Side-chain edits in a minibinder against a type I restriction-modification specificity protein

The target is a Bacteroidales protein containing a type I restriction-modification DNA specificity domain. Its site is formed by the N-terminal helix, the loop that follows and a long helix near the C-terminus.

Target sequence: MDAISGLIFNSMKNEKTILLGNVACISNGSGDVQDSDSIKRDGWYPFFDRSEEQKWFPTYSFNREAIIYAGEGQNFFPRYYKGKFALHQRCYAITDFCECLLPKYCLYFMNTLNSYFIRNAVGSTVPSLRMDMFQKAKIKIPTIERQQEIVSTLDALSLKCENEEIVRALYNTQKSYLLQQLFI

Starting minibinder, 68 residues in three helices: GESERRAAKRELRKGVNKMLREEKDGTYDSERTEREFKDLLQYLADRTSYTEDEVLTLLMEVIREVAA

Predicted starting complex, target first:
């Protein structure tokens, strides 16, 4: 999956590049983990923090289609959400995409930027991202039609990979069961 | 032509399938793969009249066929 997406974007060498900050808004959150909970309560909203664990928050600070990054870590991969959510004060949200940039295309493109973020992250104990790394991140922006084609293509591949994982898990379960039957 | 198109897609399909196999079995290497793809792009540039945009279209067709 990651290798193929890299192929697509690397084959666009002559495509126009633009700074991400010129085509989307980047902002930090304001939430604190101490106000969140791992168990969803009535009327609570998704809370995105530095971890992959889904947490919940009593209030929201965003009602947007968003690409979300942890501001700290060893690796920096985007998460996607559309709707009302709260965001940790050290996380970043990319929102308000201009008409020239599809959010899902941006998501797939930014999934290829881990090395860029790692190279630029600050600090040795817990590498941290800064606002300017998002503002100055370079993104290739082909036509909307081409962006739609890329999203459709990568969605299809992602579904295939997911289905193969499900089938492999089912096969391994069946194989274990059959081996047990043979040795009884 | 159609013959040129089929030959280009055949080479792209070999590359795509190899990468998918290497990701599954943990042998994927980004630096080697980048070099191999660069060589493939040069090969297509030498043997065909396809532009960068046309090669991308063919690549996406191949990926969709593999995903089907």
């Amino acid at each position: 999956m990651d290798a193929i997406s890299g192929l697509i974007f690397n084959s666009m060498k002559n495509e126009k590049t633009i700074l991400l900050g010129n085509v989307a808004c980047i902002s930090n959150g304001s939430g604190d983990v101490q106000d969140s909970d791992s168990i969803k309560r009535d009327g609570w909203y998704p809370f995105f923090d530095r971890s992959e664990e889904q947490k919940w928050f009593p209030t929201y600070s965003f009602n947007r289609e968003a690409i979300i990054y942890a501001g700290e870590g060893q690796n920096f991969f985007p998460r996607y959400y559309k709707g009302k959510f709260a965001l940790h004060q050290r996380c970043y949200a990319i929102t308000d995409f201009c008409e020239c940039l599809l959010p899902k295309y941006c998501l797939y493109f930014m999934n290829t930027l881990n090395s860029y973020f790692i190279r630029n992250a600050v600090g040795s104990t817990v590498p941290s991202l800064r606002m300017d790394m998002f503002q100055k991140a370079k993104i290739k922006i082909p036509t909307i039609e081409r962006q739609q084609e890329i999203v459709s293509t990568l969605d299809a591949l992602s579904l295939k990979c997911e289905n193969e994982e499900i089938v492999r898990a089912l096969y391994n379960t069946q194989k274990s069961y059959l081996l047990q039957q043979l040795f009884i | 032509g159609e013959s040129e198109r089929r030959a280009a897609k055949r080479e792209l399909r070999k590359g795509v399938n190899k990468m998918l196999r290497e990701e599954k079995d943990g042998t994927y290497d980004s630096e080697r793969t980048e070099r191999e793809f660069k060589d493939l792009l040069q090969y297509l540039a030498d043997r065909t009249s396809y532009t960068e945009d046309e090669v991308l279209t063919l690549l996406m067709e191949v990926i969709r066929e593999v995903a089907a």

Target Ile4, Leu7, Ile8, Ile150 and Leu157 form a hydrophobic surface, bordered by polar residues such as Asn14, Arg146 and Glu164. The binder lays helix 3 along it, with further contacts from helices 1 and 2. All structures and effects here come from computational prediction of the interface, not from measurement. Each variant is made from, and compared with, the best design so far, called the incumbent.

1. The edit p.Val66Ile leaves predicted binding about the same. Binder Val66, near the end of helix 3, hydrogen-bonds through its backbone to target Lys160, whereas isoleucine only grazes that residue. The salt bridge from binder Lys24 to target Glu164 also disappears, suggesting that neither link is essential. The starting design remains the incumbent.

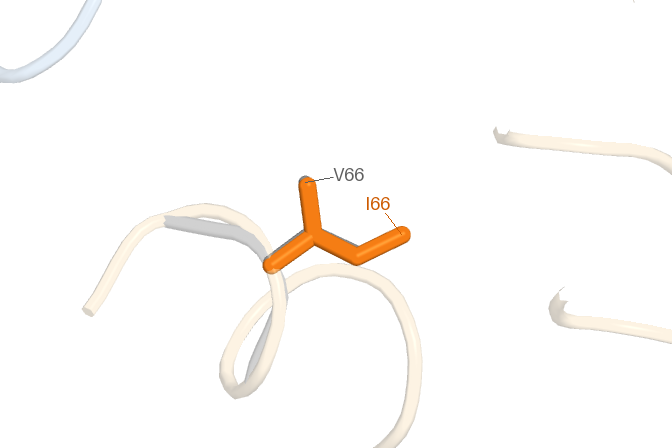
The edit p.Val66Ile, with the old side chain gray and the new one orange; target residues, blue in other close-ups, are too distant to appear. Only one of the repeated predictions is pictured each time, with dashes for its possible hydrogen bonds; the text goes by what most predictions agree on, which may be fewer bonds.

2. With p.Phe37Tyr/p.Leu59Asp, the design is far less likely to bind, by the model, and both edits are dropped. Binder Phe37 in helix 2 originally rests against target Leu7 and Ser11, and binder Leu59 in helix 3 against target Leu7 and Ile8. The variant cannot be placed reliably on the target. Burying a carboxylate among hydrophobic side chains is a plausible cause, although the added hydroxyl may also contribute.

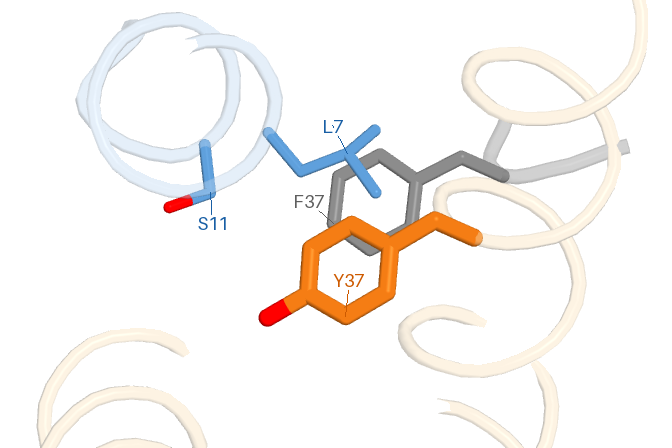
The edit p.Phe37Tyr, with target Leu7 and Ser11.

3. The pair p.Leu20Ile/p.Glu52Asp is predicted to weaken binding and is not kept. In helix 1, isoleucine preserves the contact with target Ile4. In helix 3, binder Glu52 lies along target Ser11 to Asn14, hydrogen-bonding to Asn14 and to the backbone of Lys13 and Asn14. Aspartate retains only the bond to the Asn14 side chain, probably because it is shorter. Binder Glu23 also loses target Ala3, and neither edit can be blamed alone.

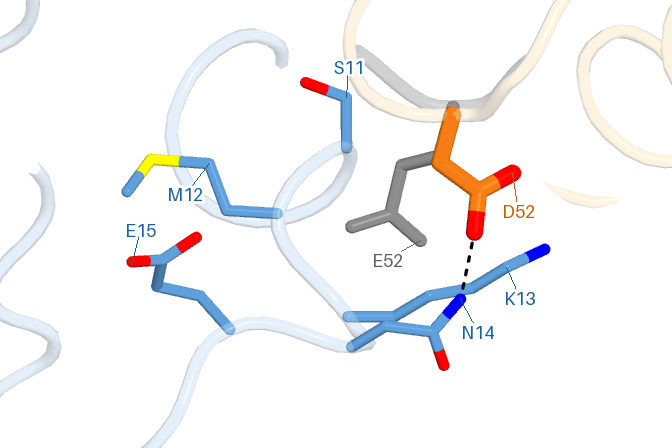
The edit p.Glu52Asp, beside target Ser11 through Glu15.

4. After p.Leu56Pro, predicted binding is much weaker, so leucine stays. Binder Leu56 nestles among target Ile8, Met12 and Arg146, while the proline variant yields no dependable arrangement of the complex. Proline lacks a backbone amide hydrogen and probably distorts helix 3 as well as removing this packing.

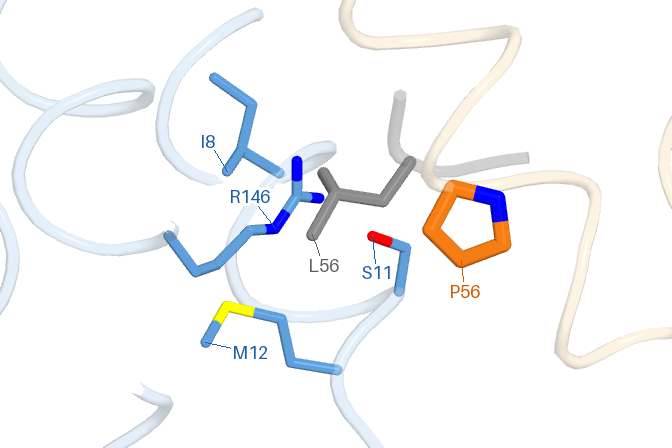
The edit p.Leu56Pro, with target Ile8, Ser11, Met12 and Arg146.

5. The p.Arg64His variant is less likely to bind, by the model, and is set aside. Binder Arg64 in helix 3 touches and hydrogen-bonds to target Thr153, and also bonds to the backbone of target Glu149. Histidine keeps the Thr153 interactions but loses Glu149, which suggests that arginine's reach matters.

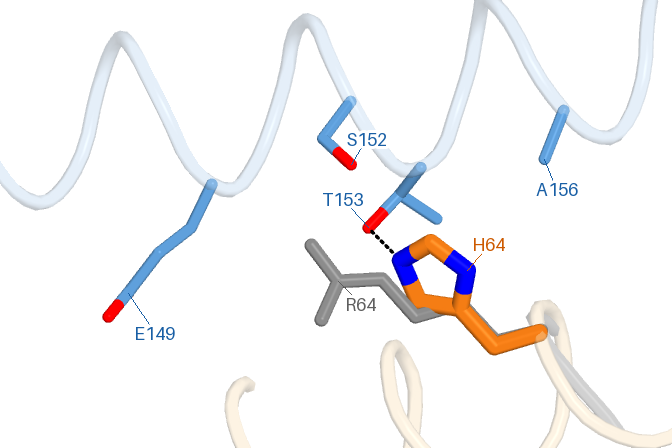
The edit p.Arg64His, with target Glu149, Ser152, Thr153 and Ala156.

6. Introducing p.Lys24Gln makes little difference to predicted binding, and the incumbent stands. Binder Lys24 in helix 1 forms a salt bridge with target Glu164 but sits near the like charge of target Arg168. Neutral glutamine hydrogen-bonds to Glu164 instead, so lost attraction and relieved repulsion may roughly cancel.

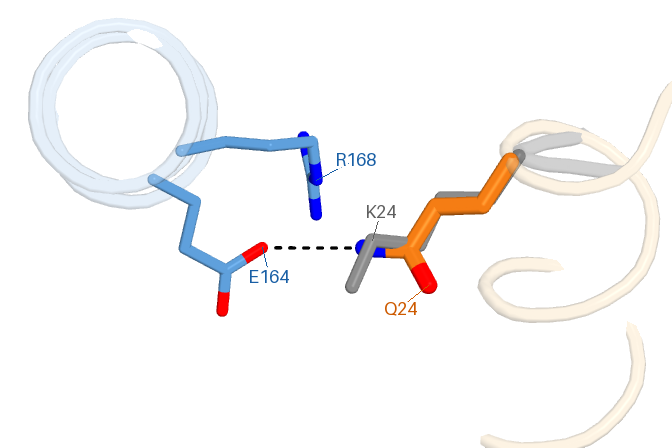
The edit p.Lys24Gln, with target Glu164 and Arg168.

7. Together, p.Glu23Ile/p.Leu59Tyr are predicted to weaken binding greatly, and neither is retained. Binder Glu23 in helix 1 hydrogen-bonds to the backbone of target Met1 and Ala3, a natural role for a carboxylate at the start of a target helix. Isoleucine finds no lasting contact. Binder Tyr59 still meets target Ile8 but loses Leu7, and binder Leu20 parts from target Ile4. The missing hydrogen bonds, the bulky ring or both could be responsible.

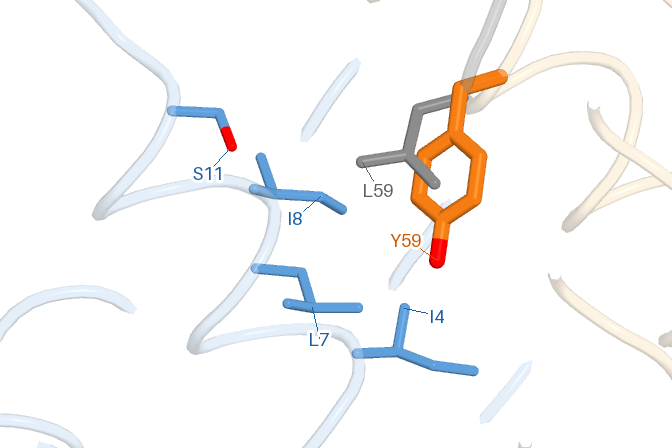
The edit p.Leu59Tyr, with target Ile4, Leu7, Ile8 and Ser11.

8. For p.Arg64Tyr, predicted binding is far weaker, and arginine remains. The ring lies against target Thr153 and Ala156 but reproduces none of arginine's hydrogen bonds. Binder Glu23 also loses its bond to target Met1. Histidine kept the Thr153 bond and cost less, so packing appears to be a poor substitute for polar interactions here.

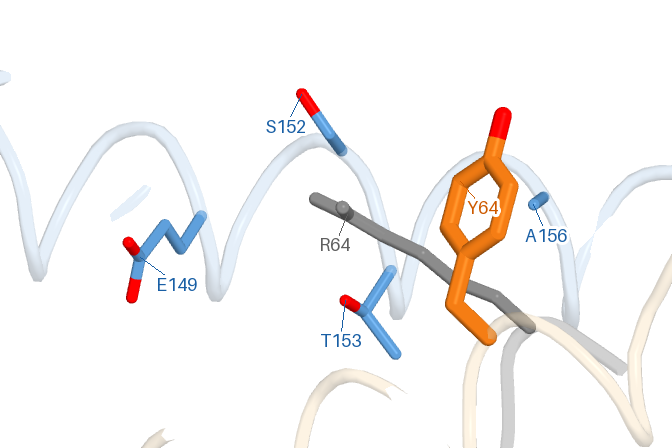
The edit p.Arg64Tyr, with target Glu149, Ser152, Thr153 and Ala156.

9. The combination p.Met60Asn/p.Arg64Ser makes binding less likely, by the model, and is discarded. Binder Met60 in helix 3 spans target Arg146, Glu149, Ile150 and Thr153, whereas the shorter, polar asparagine touches and hydrogen-bonds to Arg146 alone. Binder Ser64 keeps a bond to target Thr153 but not Glu149, and the binder shifts on the site. Reduced reach at either position may explain the result.

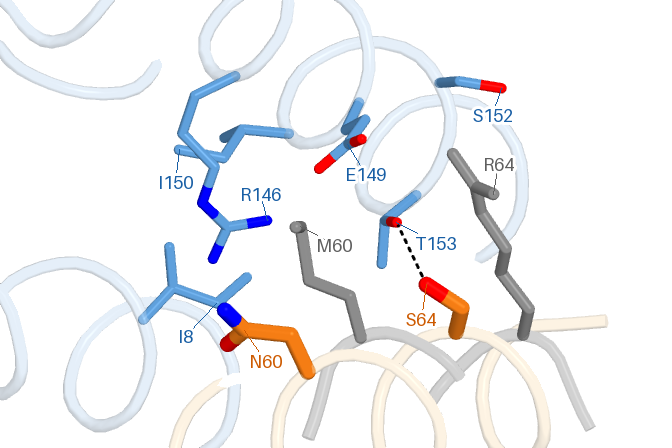
The edits p.Met60Asn/p.Arg64Ser, with target Ile8, Arg146, Glu149, Ile150, Ser152 and Thr153.

10. The edit p.Leu56Lys is predicted to weaken binding sharply and is not adopted. Lysine gives up leucine's packing against target Ile8, Met12 and Arg146 and merely brushes Ser11. Nearby, binder Glu52 loses target Ser11 and Met12. Because lysine, unlike proline, suits a helix, this position seems to need hydrophobic packing as well as a regular backbone.

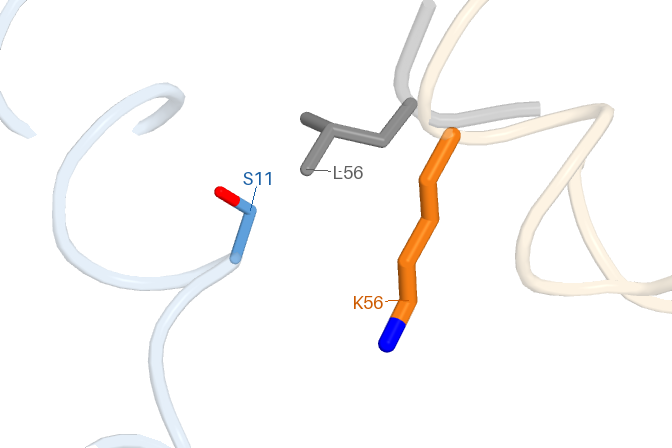
The edit p.Leu56Lys near target Ser11, with the old binder superimposed on the new pose.

11. With p.Lys38Gln/p.Thr51Asp, predicted binding is stronger. Binder Lys38 in helix 2 has no persistent target partner, but glutamine hydrogen-bonds to target Lys13, plausibly because a neutral amide can approach a charge that repels lysine. Binder position 51, in the loop before helix 3, makes no stable contact before or after, although aspartate might stabilize the start of that helix. The contributions cannot be separated, and both edits pass into the new incumbent.

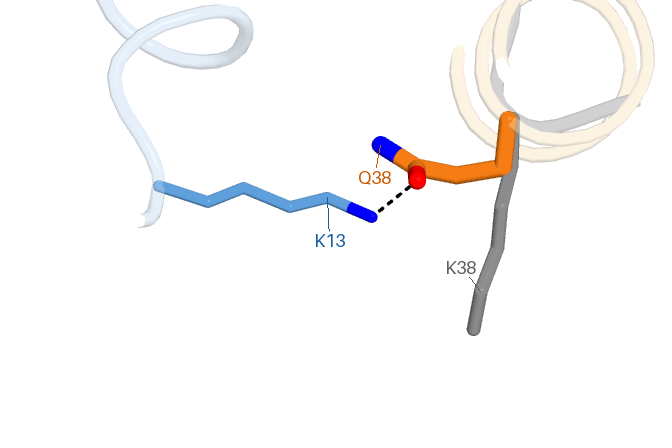
The edit p.Lys38Gln, with target Lys13.

12. The edit p.Leu20Met leaves predicted binding essentially unchanged and is not carried forward. Methionine contacts target Ile4 as leucine does, while binder Val16 loses that contact and binder Lys24 loses its salt bridge. This position in helix 1 apparently tolerates another hydrophobic side chain of similar size.

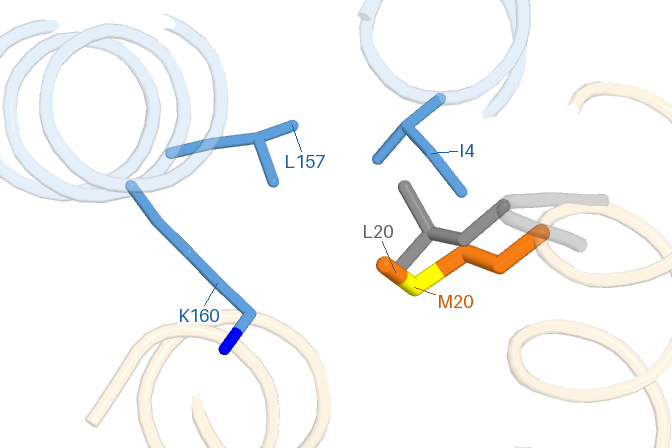
The edit p.Leu20Met, with target Ile4, Leu157 and Lys160.

13. The edit p.Met19Tyr is predicted to strengthen binding greatly, and this variant becomes the incumbent. Binder Met19 in helix 1 contacts target Ala3, Ile4 and Leu7, yet tyrosine contacts only Leu7. Elsewhere, binder Ala67 gains target Leu157, and binder Glu23 approaches the like charge of target Asp2. The rigid ring may seat the binder better, but the contacts do not explain so large a gain.

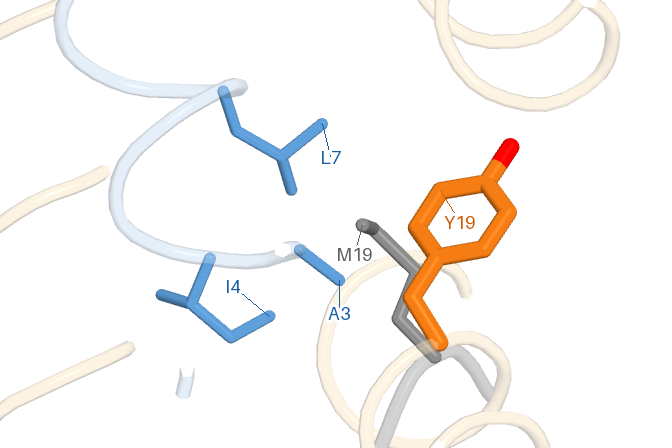
The edit p.Met19Tyr, with target Ala3, Ile4 and Leu7.

14. The p.Glu34Gln variant is about as likely to bind, by the model, so the incumbent holds. Binder Glu34 in helix 2 rests on target Asn10, whereas glutamine meets target Ala3, Gly6 and Leu7 as the binder shifts. Binder Tyr19 trades target Leu7 for a hydrogen bond to the Met1 backbone, and binder Leu20 moves from target Ile4 to Lys160. Gains and losses appear to balance.

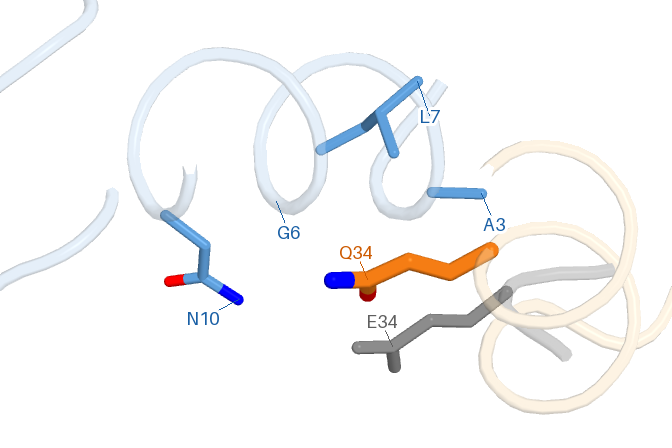
The edit p.Glu34Gln with target Ala3, Gly6, Leu7 and Asn10, the old binder superimposed on the new pose.

15. After p.Ala67Leu, predicted binding is weaker, and alanine is kept. Near the end of helix 3, leucine preserves alanine's contacts with target Ala156 and Leu157, and adds packing and a backbone hydrogen bond to Lys160. However, binder Ile63 loses target Leu157, and binder Lys24 leaves target Glu164 and Arg168. The larger side chain may gain its contacts at the expense of neighboring packing.

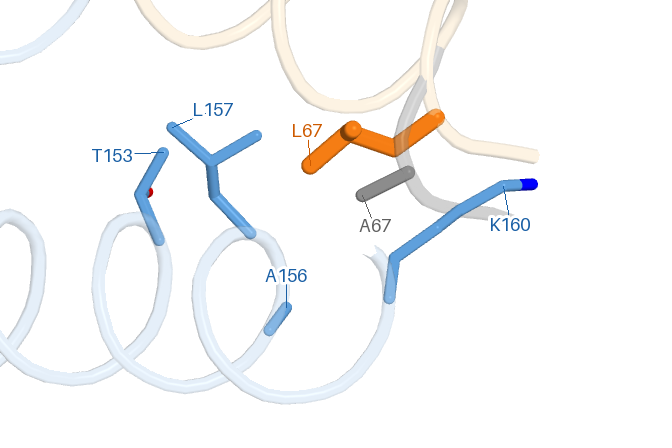
The edit p.Ala67Leu, with target Thr153, Ala156, Leu157 and Lys160.

The best design overall is variant 13, which carries p.Met19Tyr/p.Lys38Gln/p.Thr51Asp and is predicted to bind far more strongly than the starting design, with a confidently modelled interface.

Final sequence: GESERRAAKRELRKGVNKYLREEKDGTYDSERTEREFQDLLQYLADRTSYDEDEVLTLLMEVIREVAA

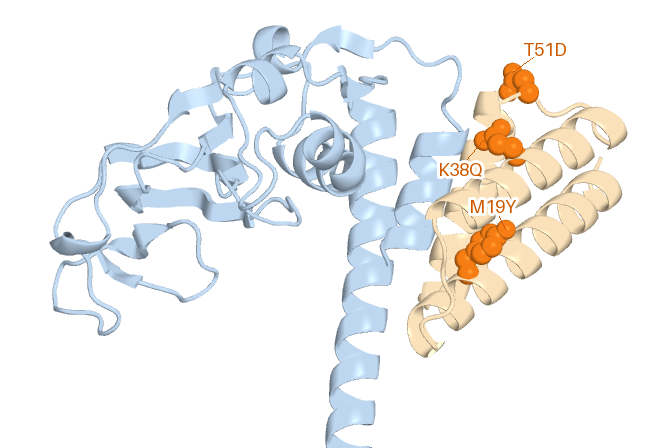
The final complex, with the target pale blue, the binder pale orange and the edited side chains Tyr19, Gln38 and Asp51 as orange spheres.

Against this target, the predictions favor a hydrophobic face on binder helix 3, where Leu56, Leu59, Met60 and Ile63 cover target Ile4, Leu7, Ile8, Ile150 and Leu157. Binder Val16, Leu20 and Phe37 extend that face, and tyrosine is strongly preferred to methionine at position 19, beside target Leu7.

Around this core, they favor polar side chains with enough reach to hydrogen-bond to the target backbone: binder Glu23 at the target's N-terminus, Glu52 at its loop and Arg64 at its Glu149. Binder Asp53 and Thr57 engage target Arg146 but are untested, while binder Gln38 and Asp51 are supported only as a pair. Binder positions 20, 24, 34 and 66 each accept a conservative edit without predicted gain.

The predictions disfavor proline or lysine at binder position 56, rings at 64 and leucine's extra bulk at 67. On the less certain evidence of paired edits, they also disfavor aspartate or tyrosine at 59, a hydrophobic residue at 23 and shorter side chains at 52 and 60.